Client: What is the target, and where does the binder sit?

Consultant: It is a DUF1493 domain-containing protein from Pseudomonas, possibly just one domain of it. The site is a patch of loops and adjoining helices, rich in charged side chains.

Client: Here is the target sequence: MKLATDLPDTPALRELLQLLHEEIGLPEHKTVSLKTSINLDLGCNGRDAQQLMEALEERFGLTLEDYDAYRYFQPAGHDPHLKRSAKGRESKVPLTIGMLYAAIVAQHWDTDSLEA

And the starting design, a 63-residue minibinder: HEIYEALKERIERDAALGMTYKQLRFQFNNIADDLEDKGIITDDEFYDLINQGRDEIEAALAQ

Consultant: All the structures and effects we discuss come from computation, not from experiment. The binder's second helix runs past the target's Asp48, Glu23 and the loop bearing His29 and Lys30. Its third helix faces the target's Gly43, Asn45, Arg47 and the stretch from Arg84 to Arg89. Each variant is compared with the working design, the best so far, and mutations always refer to the binder.

Client: What does F26S/E58P do?

Consultant: It is predicted to bind much more weakly, with no reliable pose. Phe26 in the second helix lies against the target's Glu23, Ile24 and Gly25, and Glu58 in the third rests on its Arg47. Serine offers little packing surface and proline disrupts helices, so either could be responsible.

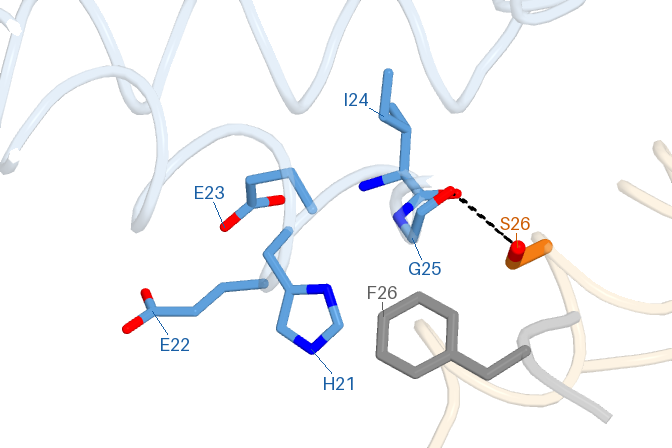
F26S near target Glu23, Ile24 and Gly25, with the old side chain gray, the new one orange and target residues blue. The close-ups each come from a single predicted structure, whose polar contacts are dashed; the text goes by what most predictions agree on, which may be fewer bonds.

Client: And F46N/D48Q?

Consultant: This pair is expected to reduce affinity, and its placement is uncertain. In the third helix, Phe46 packs against target Lys30, while the binder's Asp48 touches target Ser85 and hydrogen-bonds to the backbone of Ala86. Asparagine gives up the aromatic surface, and the longer glutamine may suit that bond poorly.

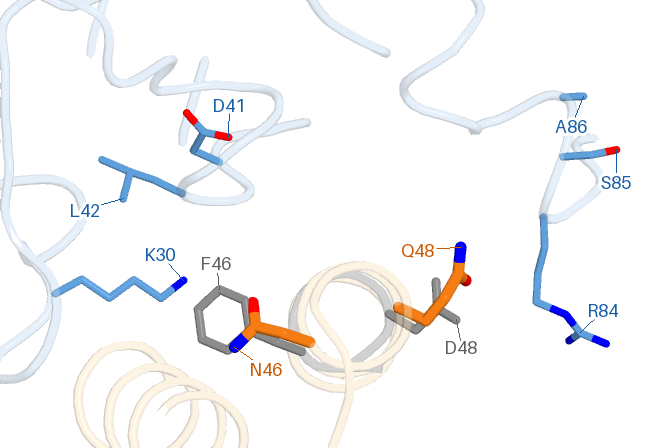
F46N and D48Q with target Lys30, Ser85 and Ala86.

Client: What about R25E/D43E?

Consultant: Much weaker binding is predicted, without a trustworthy pose. Binder Arg25 forms a salt bridge with target Asp48, and binder Asp43 with target Arg89. Reversing the charge at 25 would put two acids together, a likelier problem than lengthening the acid at 43, though the effects are not separated.

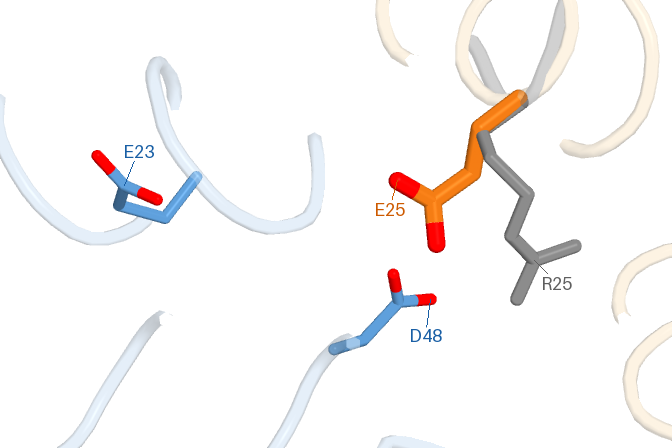
R25E near target Glu23 and Asp48, with the variant laid onto the earlier design's pose.

Client: How does D43Q/E58L fare?

Consultant: It is predicted to bind more weakly. The mutations remove negative charges beside the target's Arg89 and Arg47, respectively. That might matter, but the new pose is too uncertain to show what glutamine and leucine do.

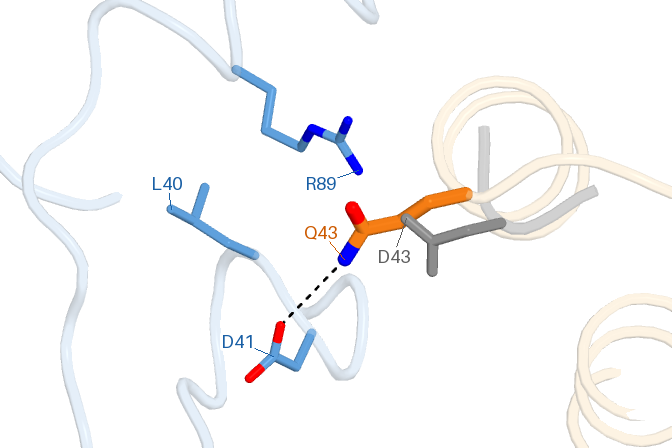
D43Q with target Leu40, Asp41 and Arg89.

Client: What happens with D43S/N51G?

Consultant: Predicted affinity is about unchanged, and the working design stays. Ser43 only grazes target Arg89, and Gly51 loses the asparagine's packing against target Arg84. Neither original contact seems essential, perhaps because the binder's Asp44 and Asp55 also pair with those arginines.

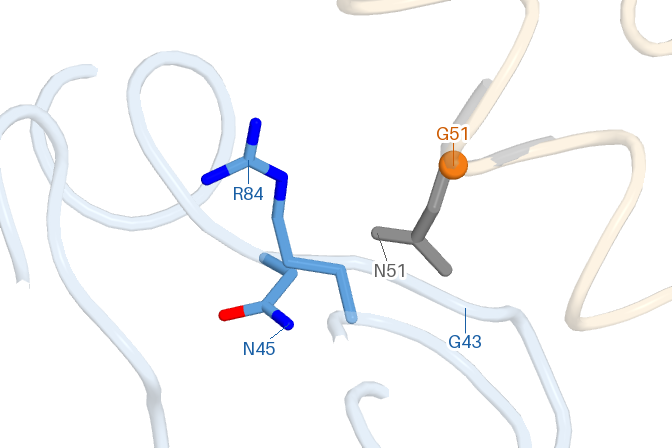
N51G with target Gly43, Asn45 and Arg84.

Client: And Y21R/R54Q?

Consultant: Affinity is expected to fall, and no dependable pose emerges. Tyr21 in the second helix packs against the target's Arg47 and Asp48 and hydrogen-bonds to the latter. An arginine there could be repelled by Arg47. Binder Arg54 leans on target Asn45, a contact the shorter glutamine may not keep.

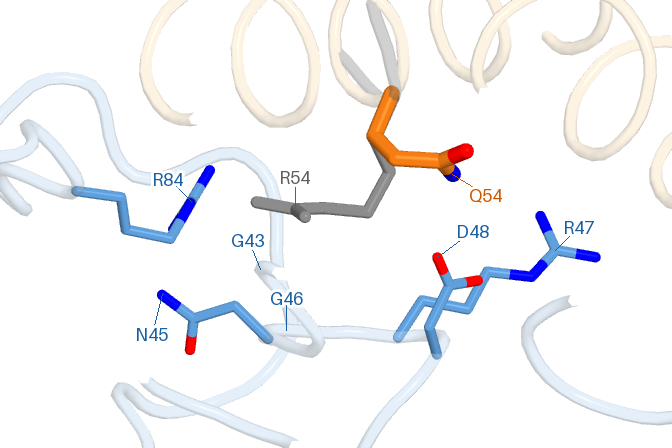
R54Q near target Asn45, Arg47 and Arg84, with the variant laid onto the earlier design's pose.

Client: What is the prediction for K22A/R54I?

Consultant: It is predicted to bind far more weakly, with its position unresolved. Alanine cannot make Lys22's salt bridge to target Glu23, and the branched, nonpolar isoleucine may fit poorly beside target Asn45. Their shares of the loss are unknown.

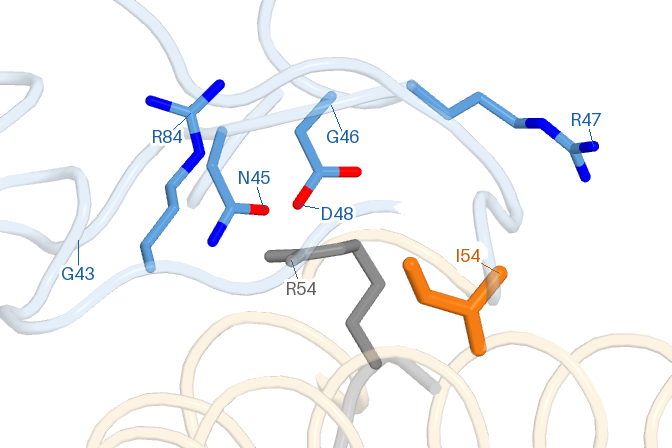
R54I with target Asn45, Arg47 and Arg84.

Client: How about F46Y/Y47W?

Consultant: These mutations are expected to reduce affinity sharply, and the pose is unreliable. Tyr47 nestles among the target's Leu40, Gly43, Ser85, Ala86 and Arg89, where tryptophan may be too bulky. Tyr46 adds a hydroxyl to the ring that meets target Lys30. Staying aromatic is apparently not enough at one or both positions.

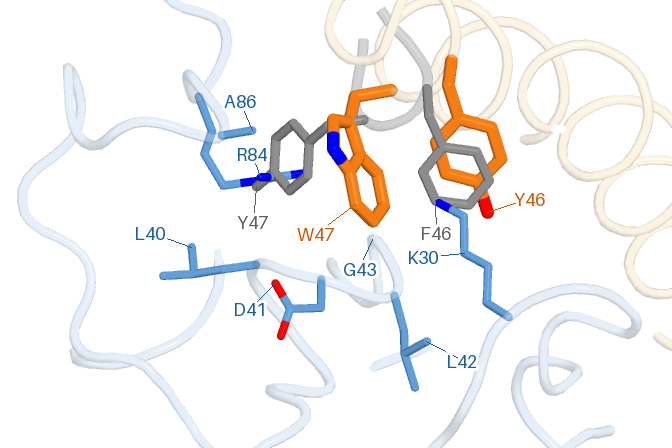
F46Y and Y47W with target Lys30, Leu40, Gly43 and Ala86.

Client: What does D34E/N51Q do?

Consultant: It is predicted to bind more tightly and becomes the working design. Asn51 simply packed against target Arg84, whereas Gln51 hydrogen-bonds to the target's Asn45 and the backbone of Gly43. The extra methylene plausibly brings the amide within reach of that loop. Position 34 only brushes target His29 before and after, so the contacts point to glutamine, although it is not tried alone.

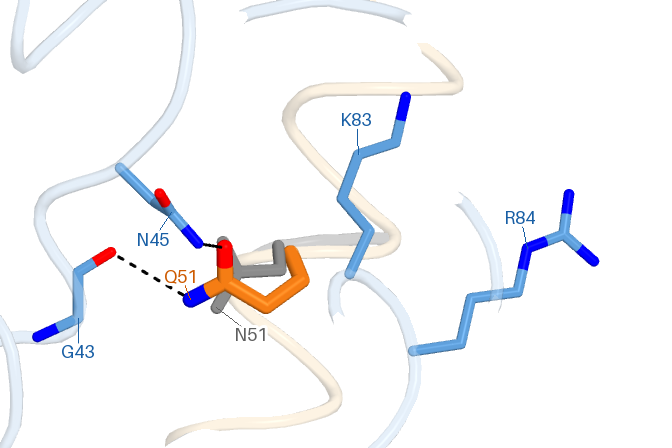
N51Q with target Gly43, Asn45 and Arg84.

Client: And Q27K/D37Y?

Consultant: This variant is expected to enhance affinity, so both mutations are carried forward. Position 27 has no lasting target contact with either residue. Tyr37 packs against target His29 as the aspartate did, but its ring may give the histidine a broader surface. Binder Glu34 also gains a hydrogen bond to His29.

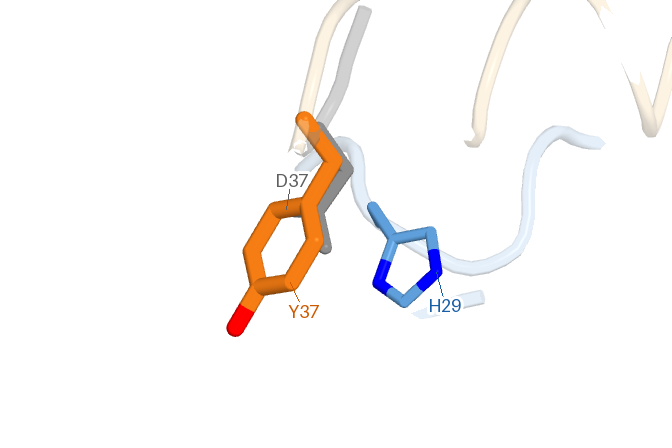
D37Y with target His29.

Client: What about E36D/Y47E?

Consultant: Binding is predicted to be much weaker, with no clear pose. The shorter Asp36 may strain the salt bridge that Glu36 makes with target Lys30. Glu47 puts a charge in place of the ring that packs around target Gly43 and Ala86, probably a poor exchange even with Arg89 nearby.

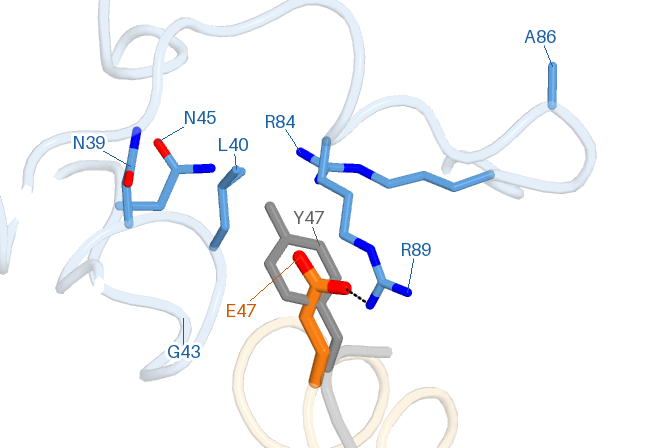
Y47E with target Leu40, Gly43, Ala86 and Arg89.

Client: How does H1N/L17A fare?

Consultant: Tighter binding is predicted, and this is now the working design. Position 1 is at the binder's N-terminus and position 17 in its first helix. Neither touches the target consistently, before or after, so the contacts do not explain the gain.

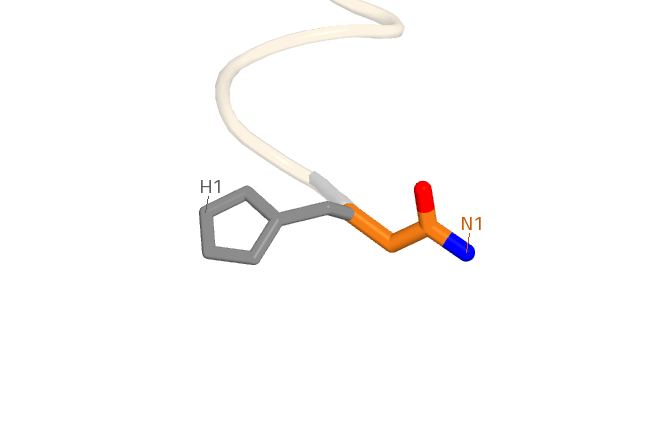
H1N, with no target residue close enough to be drawn.

Client: What happens with F26H/N30H?

Consultant: The pair is expected to reduce affinity. His26 trades phenylalanine's packing on target Glu23, Ile24 and Gly25 for contact with Glu22, including a hydrogen bond to its backbone. Position 30, previously clear of the target, just grazes its Glu28. Binder Asn29 gains a bond to the backbone of target Ile24, and binder Glu34 packs against His29. These additions may not make up for the lost hydrophobic packing.

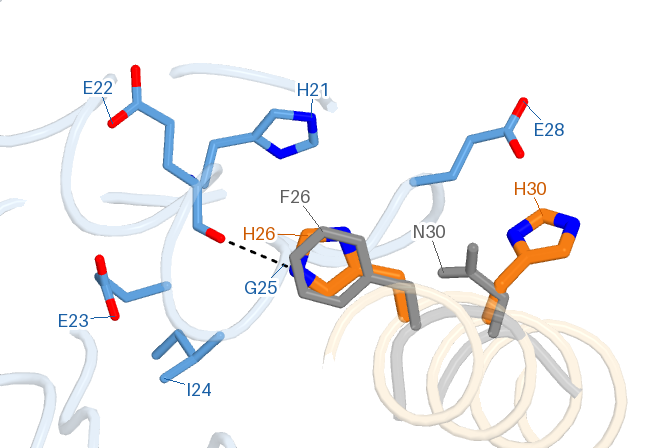
F26H and N30H with target Glu22, Glu23, Ile24, Gly25 and Glu28.

Client: And Y21Q/E58Y?

Consultant: It is predicted to bind much more weakly, and its placement is doubtful. Both original residues lie against target Arg47. Gln21 lacks the ring that also covers target Asp48, and Tyr58 replaces a complementary charge with bulk. Either could unsettle this end of the interface.

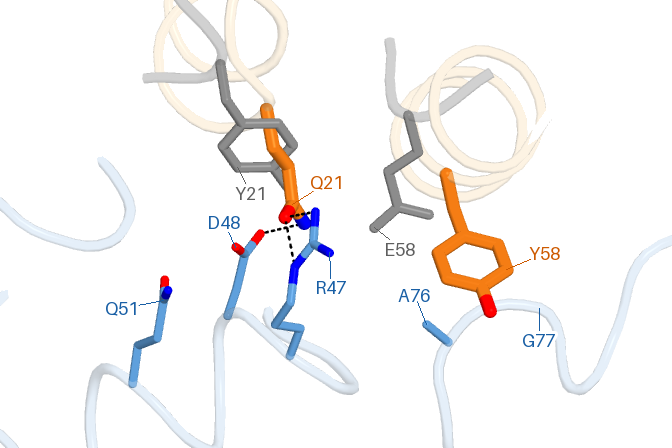
Y21Q and E58Y with target Arg47, Asp48 and Gln51.

Client: What is the prediction for E34F/F46W?

Consultant: Weaker binding is expected. Phe34 escapes the glutamate's like-charge encounter with target Glu28, but loses the bond to His29 and makes no stable contact. In the working design, Phe46 packs against target Lys30 and Leu42, whereas Trp46 meets Asp41 and Leu42. Binder Asp33 also loses its packing on target Pro27 and its bonds to the backbone of Glu28 and His29, suggesting a looser hold on that loop.

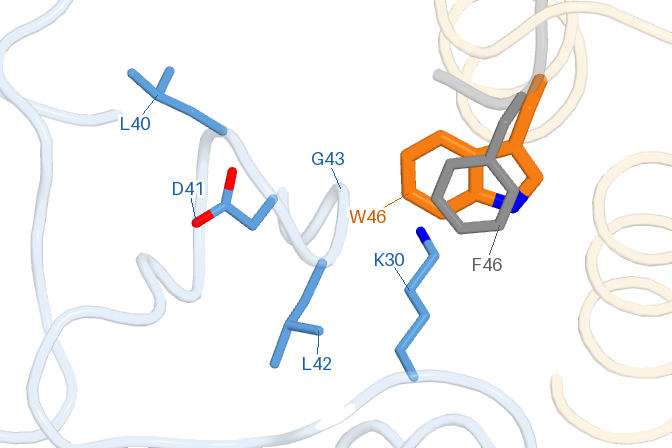
F46W with target Lys30, Asp41 and Leu42.

Client: How about D43Q/Y47H?

Consultant: A large drop in affinity is predicted, with no convincing pose. Gln43 cannot form the salt bridge to target Arg89, but serine there was tolerated alongside N51G. That casts more suspicion on His47, whose smaller, more polar ring may cover target Gly43, Ser85 and Ala86 less well.

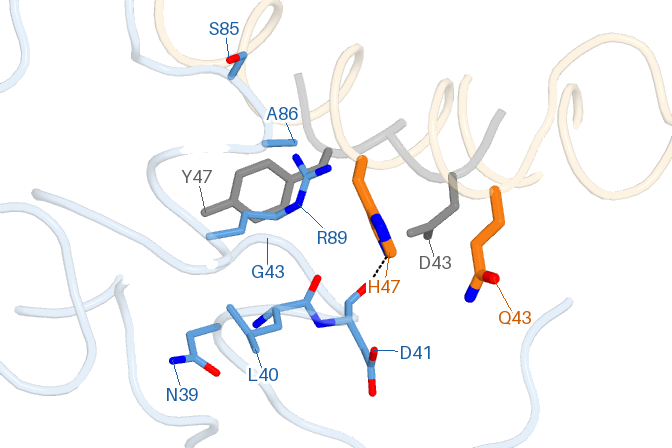
D43Q and Y47H with target Gly43, Ser85, Ala86 and Arg89.

Client: What does K22R/R54E do?

Consultant: It is predicted to bind more weakly. Arg22 keeps the salt bridge to target Glu23. Glu54 turns a like-charge pairing with target Arg84 into a salt bridge, packs against Gly46 and Arg47, and bonds to the Arg47 backbone. Binder Glu58 gains a salt bridge to Arg47, and Glu34 packs against target His29. However, Glu54 leaves target Asn45 and approaches the target's acidic Asp48. That may offset the gains, but the contacts give no clear explanation.

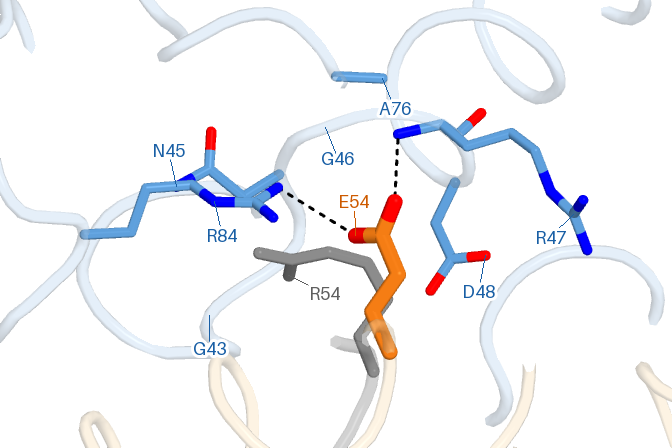
R54E with target Asn45, Gly46, Arg47, Asp48 and Arg84.

Client: And E36G/Y37K?

Consultant: This variant is expected to reduce affinity greatly. Gly36 loses the salt bridge to target Lys30 and only skims His29. Lys37 still touches His29 and adds a salt bridge to target Glu28. Binder Asp33 exchanges its Lys30 salt bridge and His29 packing for Glu28 packing and a new bond to His29. Binder Glu34 loses its His29 bond, while Asp43 picks up Lys30. The rearrangement seems a poor trade, and glycine may also loosen the helix.

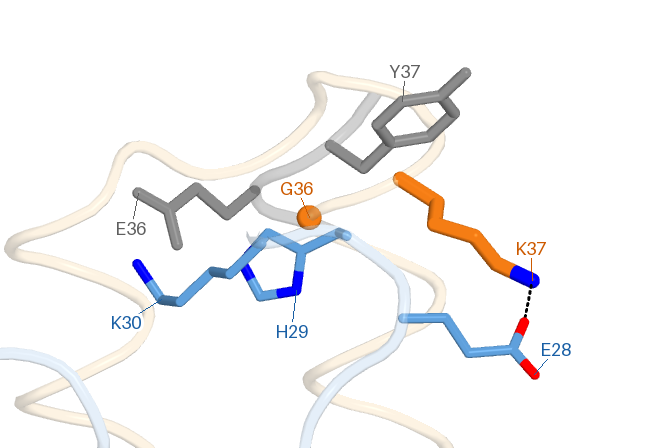
E36G and Y37K with target Glu28, His29 and Lys30.

Client: Which design comes out best overall?

Consultant: The one carrying H1N/L17A/Q27K/D34E/D37Y/N51Q. It is predicted to bind much more tightly than the starting design, with a confidently modelled interface.

Its sequence is: NEIYEALKERIERDAAAGMTYKQLRFKFNNIADELEYKGIITDDEFYDLIQQGRDEIEAALAQ

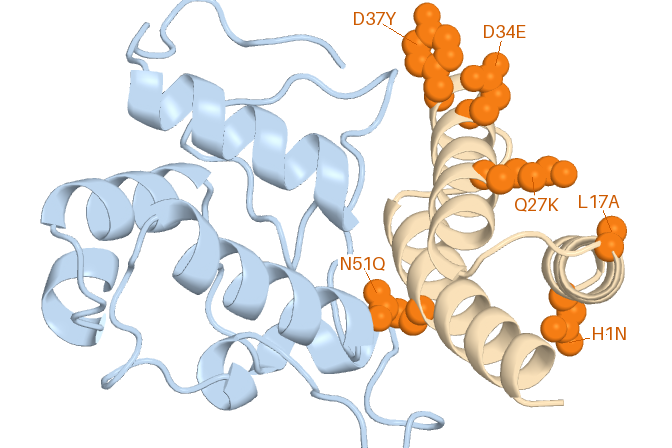
The final complex, with the target pale blue, the binder pale orange and side chains that differ from the start as orange spheres.

Client: So what does this target want from a binder?

Consultant: The predictions favor aromatic packing surrounded by well-placed polar groups, though paired mutations leave individual contributions uncertain. The binder's Tyr21 covers target Arg47 and Asp48, Phe26 lies along Glu23 to Gly25, Phe46 meets Lys30 and Leu42, and Tyr47 fits between Gly43 and Ala86. Every variant replacing one of these is predicted to bind more weakly, even with another ring.

At the target's His29 and Lys30, they favor the binder acids Asp33, Glu34 and Glu36, together with Tyr37. Binder Lys22 and Arg25 supply positive charge to target Glu23 and Asp48, while binder Asp44, Asp55 and Glu58 face the target's arginines. Position 51 appears to suit an amide long enough to reach target Gly43 and Asn45, and arginine remains preferred at 54. Position 43 can tolerate serine.

The predictions argue against resizing the aromatic anchors, reversing charges at 25 or 54, placing proline at 58 or glycine at 36, and gaining new polar contacts at the expense of established packing and the hold on the target's His29 loop.